# Nanobody variants against UPF0235 protein NCTC10437_02695

The target is the bacterial UPF0235 protein NCTC10437_02695.

Target sequence: MADIISVRVKPGSRKGPLVETSADGELTIYVREPAVDGKANAAVIRLLAEHLGVPRSRIELAAGASSRLKRFRVT

Starting nanobody, numbered sequentially rather than by an antibody scheme: QLQLVESGGGLVQAGGSMRLSCAASGSYFGWFYGWHRQAPGKQRELVAAIFLGNTYYDDSVKGRFTISRDNTKNTVYLQMNSLKVEDTAVYYCARRVDTEAPEWDYWGQGTQVTVSS

This is the structural model for those sequences.
């Protein structure tokens, strides 16, 4: 059983690290790491795991590897 | 198999309170749950939802109903206060898997709530 969670990623952001949930349920995650060599993705997974209270190993990027709109599977 | 099992419904007088429970089976407790209701002769409507650190309430129940979750019991609650006759309905627990999909993927069997004057 899993969830599919859509996240708007703001890489290279001075606002980071920050997780925002909008009133319509959209998640935006700000990270200081740049969008290079998977650094931003790793930081996003770390923040999402902390936000949900689950180990990082339960979170997998499902779509949007090169996109700021990413979809994660949480198992 | 995932099952959603509602409990806590019944008969209550107007102005009273009632708490509905939705137990989710299995070891995985997801992140999108909602309570819907269907009154006689009406379409089913979303009443409250809990998702990713946020909540939603229909205007007709704001300030009177509270949705919550208990991760240790894999259970979602609907606390209903200041009940009105127009709250009479079958209440359904539902789960959504994908934040982008418009539809709810799993539904409970429903529990009747009847508010008498």

All structures and binding effects described here are predicted by computation, not measured in a laboratory.

## F32V/R95G

Is binding lost with F32V/R95G?

Prediction: Yes, binding declines sharply, and the start remains the running best. Before the swaps, binder R95 in CDR3 forms a salt bridge with target D3 and a hydrogen bond to the backbone of target A2, while binder F32 in CDR1 only grazes D3. The variant has no reliable modelled pose. Glycine cannot replace either arginine interaction, a plausible cause, though the smaller valine may also contribute.

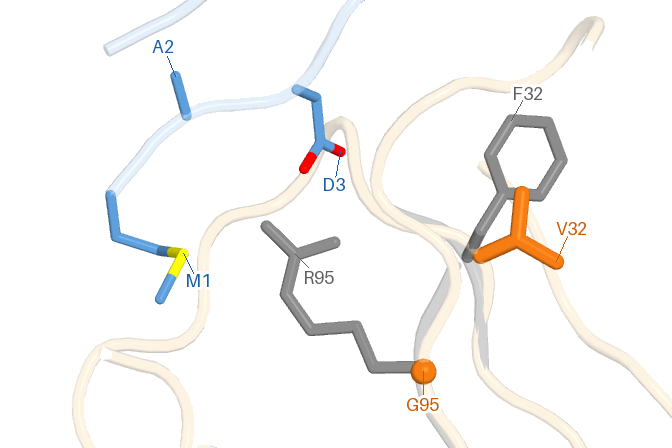
F32V/R95G laid onto the earlier pose near target M1, A2 and D3, with old side chains gray, new ones orange and target residues blue. The close-ups each come from a single predicted structure, whose polar contacts are dashed; the discussion ignores those that don't recur across predictions.

## L52I/N54A

Does L52I/N54A weaken or strengthen binding to the target?

Prediction: It strengthens binding greatly, and this variant becomes the running best. In CDR2, binder L52 lies against target I5 and L27, with a backbone hydrogen bond to target H51; isoleucine instead meets target T21, H51 and L52. Binder A54 gives up asparagine's hydrogen bond to the target S22 backbone but fits against target T21, S22 and A23. Binder F32 and F51 also gain contacts, suggesting that the two nonpolar replacements let this face sit more snugly.

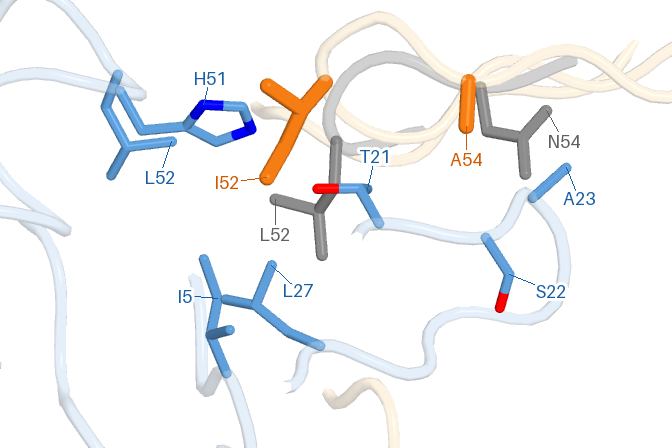
L52I/N54A with target I5, T21, S22, A23, L27, H51 and L52.

## D98I/T99N

How would D98I/T99N change the binder's engagement with the target?

Prediction: It weakens engagement greatly, so neither CDR3 swap is kept. Binder I98 still rests on target I4 but loses aspartate's salt bridge with target R71. Binder N99 retains threonine's hydrogen bonds to the backbone of target I4 and S6 and adds one to target G25, while binder F32 shifts off target D24 and G25. The lost charge pair and this shift may both be costly.

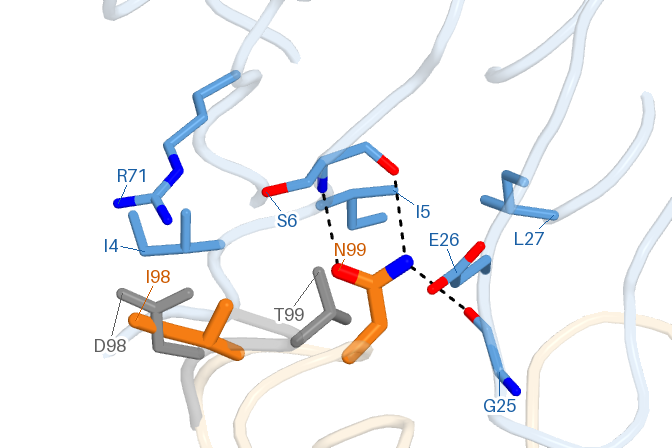
D98I/T99N with target I4, I5, S6, G25 and R71.

## G30N/T99P

Weaker or stronger: the binder with G30N/T99P?

Prediction: Much weaker, with no dependable pose, and the swaps are dropped. In the running best, binder G30 in CDR1 just brushes target D3, and binder T99 pairs backbone to backbone with target I4. Proline lacks an amide hydrogen and restricts the chain, so it could disrupt that pairing, although its effect cannot be separated from G30N.

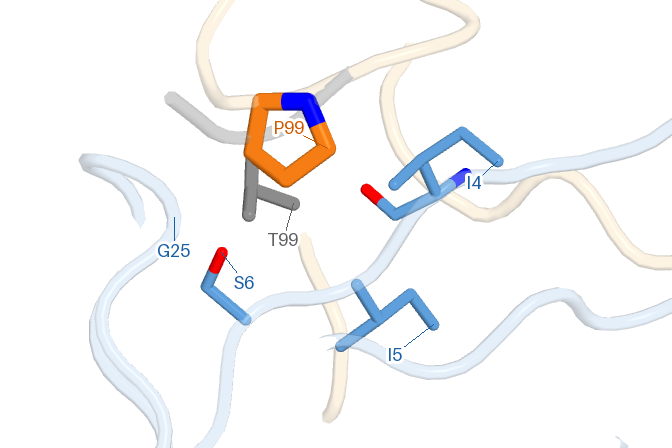
T99P laid onto the earlier pose, with target I4, I5, S6 and G25.

## G30E/R95K

Is binding lost with G30E/R95K?

Prediction: Yes, binding falls steeply, and the running best stands. The variant cannot be placed with confidence, so its new contacts are unknown. Glutamate at binder position 30 would bring a negative charge near target D3. Lysine keeps the charge of binder R95 but may not reach both target D3 and the A2 backbone as arginine does.

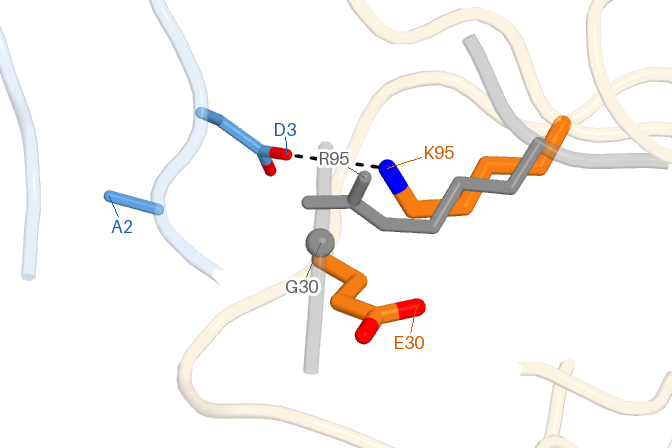
G30E/R95K with target A2 and D3.

## F51I/Y106N

Does F51I/Y106N weaken or strengthen binding to the target?

Prediction: It weakens binding by a wide margin and is set aside. The ring of binder F51 in CDR2 spans target I5, T21, A23 and G25, whereas isoleucine reaches only G25. In CDR3, binder Y106 leans on target M1, while asparagine finds no lasting partner. Both swaps remove an aromatic ring, and the reduced packing probably explains the decline.

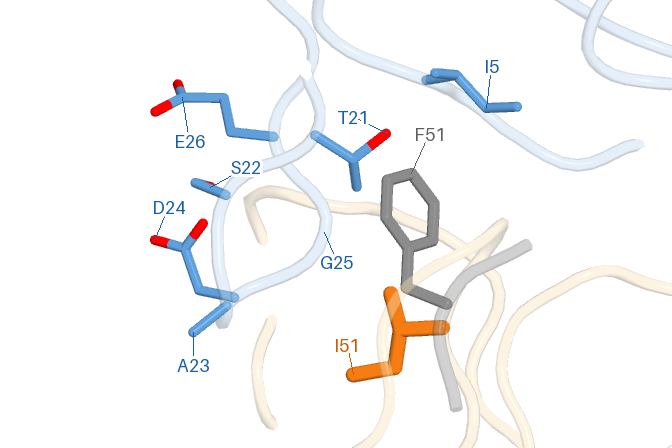
F51I with target I5, T21, A23 and G25.

## G30P/T99N

How would G30P/T99N change the binder's engagement with the target?

Prediction: It weakens engagement severely, leaving no trustworthy pose, and is not kept. The swaps replace binder G30, at the edge of target D3, and binder T99, which bonds to the backbone of target I4 and S6. T99N still allows a pose when paired with D98I, so a rigid proline in place of flexible glycine may add strain in CDR1.

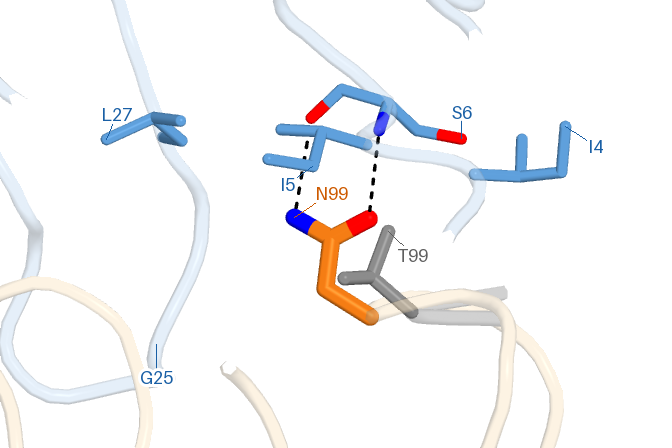
T99N with target I4, I5, S6, G25 and L27.

## R95K/Y106I

Weaker or stronger: the binder with R95K/Y106I?

Prediction: Weaker, so the running best is unchanged. Binder K95 keeps the salt bridge with target D3 and touches target M1, but loses arginine's hydrogen bond to target A2. Binder I106 meets target M1 as tyrosine does, while binder F32 moves off target D24 and G25. Keeping the charge pair appears insufficient here, though the surviving pose suggests that G30E contributes to the larger drop with G30E/R95K.

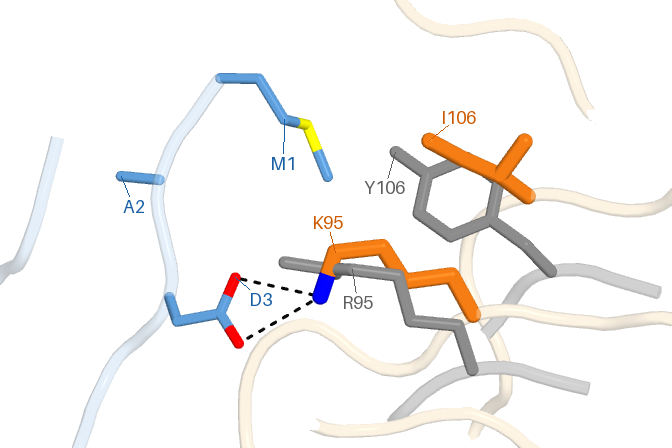
R95K/Y106I with target M1, A2 and D3.

## Y28M/V97Y

Is binding lost with Y28M/V97Y?

Prediction: Yes, binding declines greatly, no convincing pose emerges, and both swaps are discarded. Binder Y28 in CDR1 covers target M1, A2, D3, V74 and T75, with hydrogen bonds to D3 and V74 that methionine's side chain is unlikely to reproduce. Binder V97 in CDR3 pairs with the backbone of target I4, where a bulky tyrosine might disturb the fit. Either swap could be responsible.

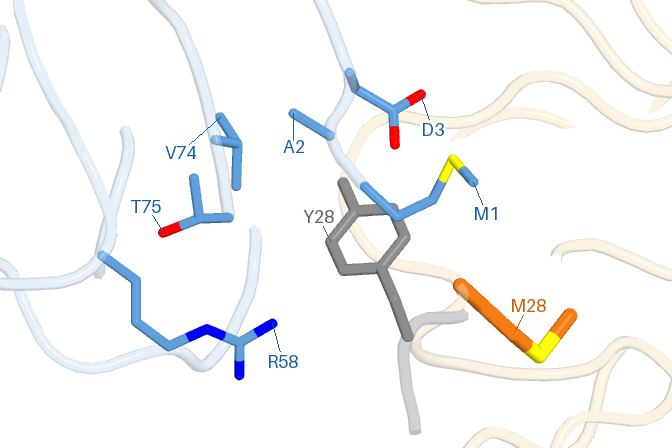
Y28M laid onto the earlier pose, with target M1, A2, D3, V74 and T75.

## G30Y/T99S

Does G30Y/T99S weaken or strengthen binding to the target?

Prediction: It weakens binding sharply and is not carried forward. The variant's position on the target is uncertain. Serine keeps the hydroxyl of binder T99 but lacks its methyl group, which may help it nestle against target I5 and G25. Tyrosine might also crowd the spot where binder G30 skims target D3.

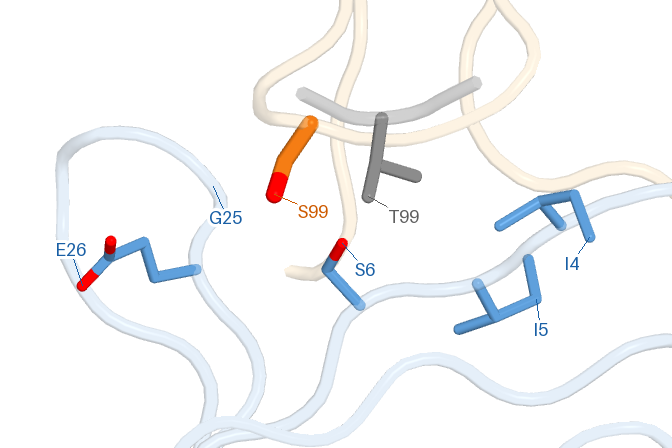
T99S with target I4, I5, S6, G25 and E26.

## Y56K/E100A

How would Y56K/E100A change the binder's engagement with the target?

Prediction: It strengthens engagement, and both swaps join L52I/N54A in the running best. Binder Y56 in CDR2 hardly reaches target A23, whereas lysine lies against it and forms a salt bridge with target D24. In CDR3, binder A100 gives up glutamate's hydrogen bond to target S6 and only grazes target S6 and R71. The new charge pair is the likeliest benefit, but neither swap is tested alone.

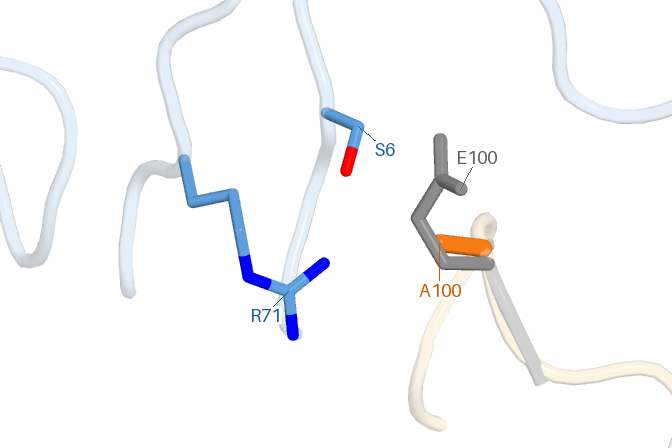
E100A with target S6 and R71.

## T55V/A100L

Weaker or stronger: the binder with T55V/A100L?

Prediction: Neither; binding is about the same, and the running best stays. Binder position 55 in CDR2 makes only glancing contact with target A23 as either threonine or valine. Binder L100 rests against target S6 and R71, which alanine scarcely reaches. The extra packing brings no evident gain, suggesting that these positions are peripheral.

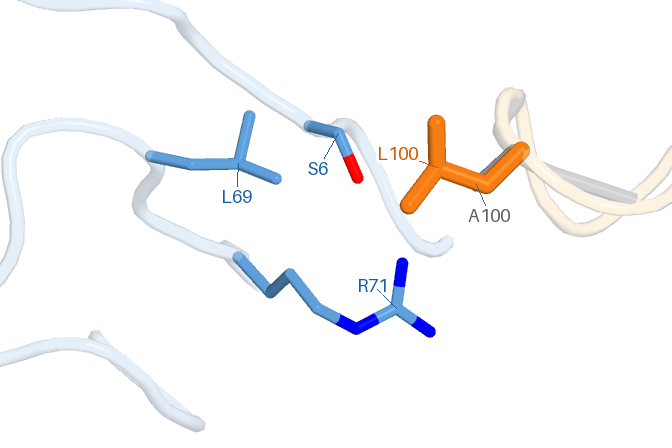
A100L with target S6, L69 and R71.

## W31L/V97A

Is binding lost with W31L/V97A?

Prediction: Yes, binding declines, and the swaps are left behind. Binder W31 in CDR1 covers target D3, L52 and V54; leucine keeps the backbone hydrogen bond to D3 but no longer reaches V54. Binder A97 preserves valine's backbone pairing with target I4. Reduced hydrophobic coverage is a reasonable explanation, though alanine may also hold the extended backbone less firmly.

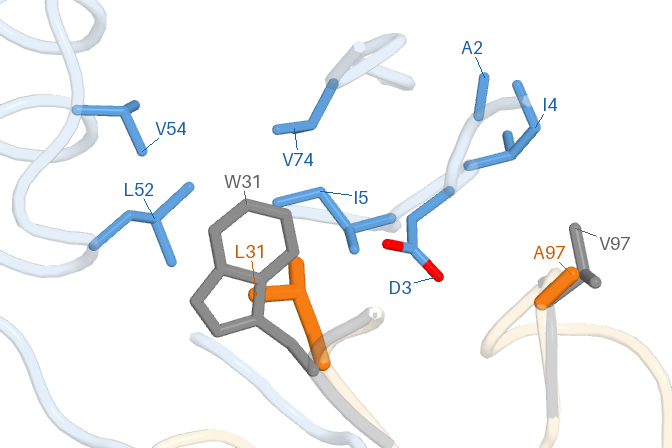
W31L/V97A with target D3, I4, L52 and V54.

## W31F/F51L

Does W31F/F51L weaken or strengthen binding to the target?

Prediction: It weakens binding greatly, so the running best holds. Binder F31 keeps tryptophan's contacts with target D3 and L52 but trades target V54 for V74. Binder L51 loses phenylalanine's hold on target I5 and T21 and sits against target D24 and G25. Neighbouring binder residues rearrange too, which suggests that the smaller side chains fill these surfaces less well.

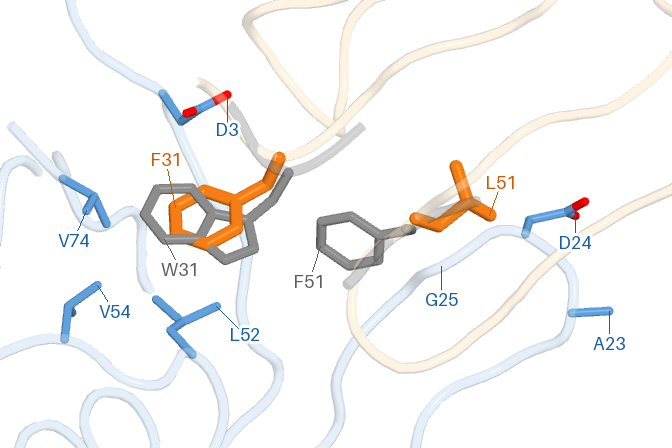
W31F/F51L with target D3, D24, G25, L52, V54 and V74.

## F32Y/I52V

How would F32Y/I52V change the binder's engagement with the target?

Prediction: It leaves engagement essentially unchanged and is not adopted. Binder Y32 stays against target D24 and G25 and adds hydrogen bonds to the backbone of target A23 and D24. Binder V52, shorter than isoleucine, keeps target H51 but loses target T21 and L52. A polar gain and a packing loss may cancel.

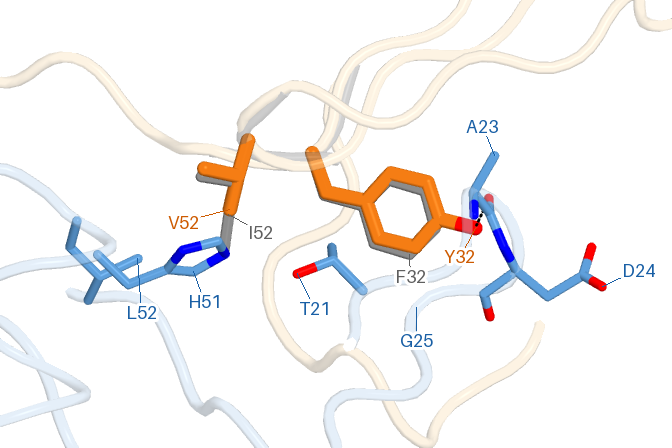
F32Y/I52V with target T21, A23, D24, G25, H51 and L52.

## Y28T/G53D

Weaker or stronger: the binder with Y28T/G53D?

Prediction: Stronger, and this variant becomes the running best. Binder T28 gives up tyrosine's broad packing and hydrogen bonds, merely brushing target M1, R58 and T75. In CDR2, binder D53 lightly touches target T21 and H51, where glycine has no steady contact.

Elsewhere, binder W31 trades its hydrogen bond with target D3 for one to the backbone of target L52. Binder L2 and R95 gain contact with target M1, and R95 loses its bond to target A2. The swapped residues' own contacts do not explain the gain, though this wider resettling might.

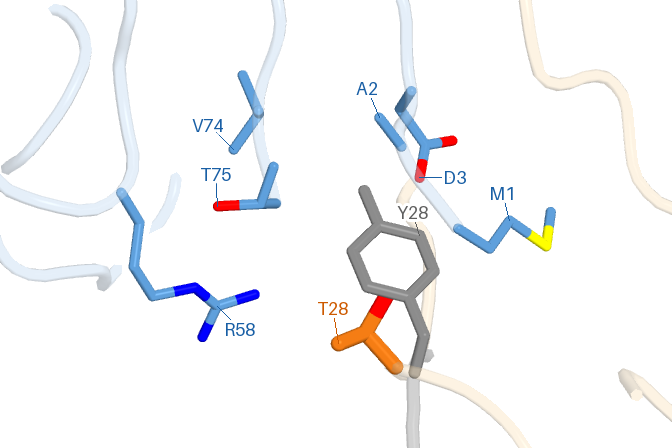
Y28T with target M1, A2, D3, R58, V74 and T75.

## R95M/T99R

Is binding lost with R95M/T99R?

Prediction: Yes, binding drops steeply, with no credible pose, and the running best is retained. Uncharged methionine cannot form the salt bridge that binder R95 makes with target D3. Arginine may also be too long for the place where binder T99 fits against target I5 and G25.

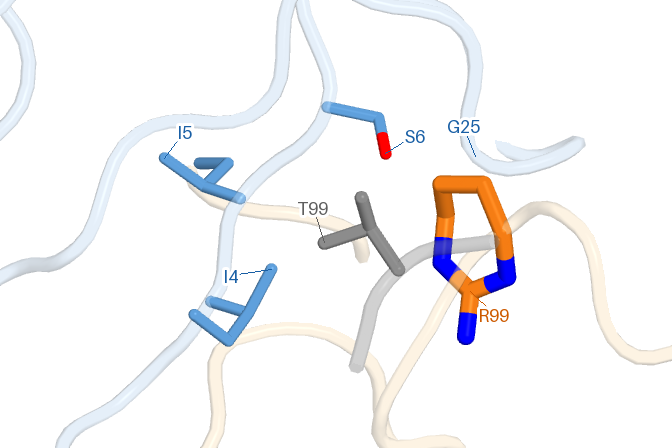
T99R with target I4, I5, S6 and G25.

## What does this target want from a binder?

The best design overall carries Y28T/L52I/G53D/N54A/Y56K/E100A. It is predicted to bind far better than the start, with a confidently modelled interface.

Final sequence: QLQLVESGGGLVQAGGSMRLSCAASGSTFGWFYGWHRQAPGKQRELVAAIFIDATKYDDSVKGRFTISRDNTKNTVYLQMNSLKVEDTAVYYCARRVDTAAPEWDYWGQGTQVTVSS

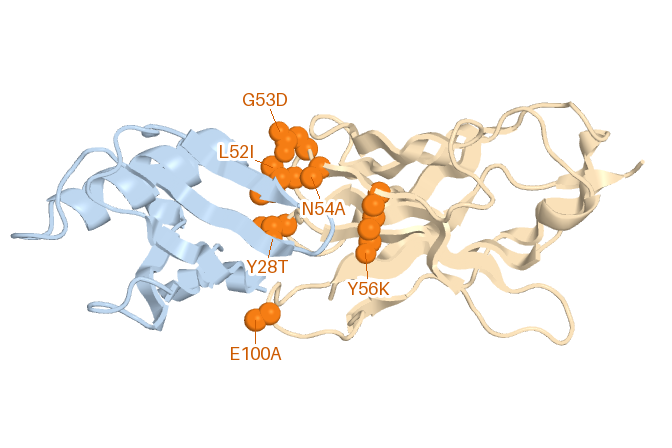
The whole final complex, with the target pale blue, the binder pale orange and side chains that differ from the start as orange spheres.

The predictions favor a CDR3 that runs along the target's first strand, with binder V97 and T99 pairing with the backbone of target I4. Complementary charges flank that pairing: binder R95 meets target D3, and binder D98 meets target R71. From CDR2, binder K56 adds a salt bridge to target D24.

They also favor broad aromatic side chains, with binder W31 over target L52, V54 and V74, and binder F32 and F51 against the target stretch from T21 to G25. Nearby, nonpolar isoleucine at binder position 52 and small alanine at 54 do well together. Binder positions 55 and 100 appear tolerant, and position 28 does not need its tyrosine, at least when threonine comes with binder D53.

The predictions argue against removing the CDR3 salt bridges, shrinking binder W31 or F51, or replacing binder G30 or T99. Because the swaps all come in pairs, these preferences are inferred from patterns across variants rather than established for any single residue.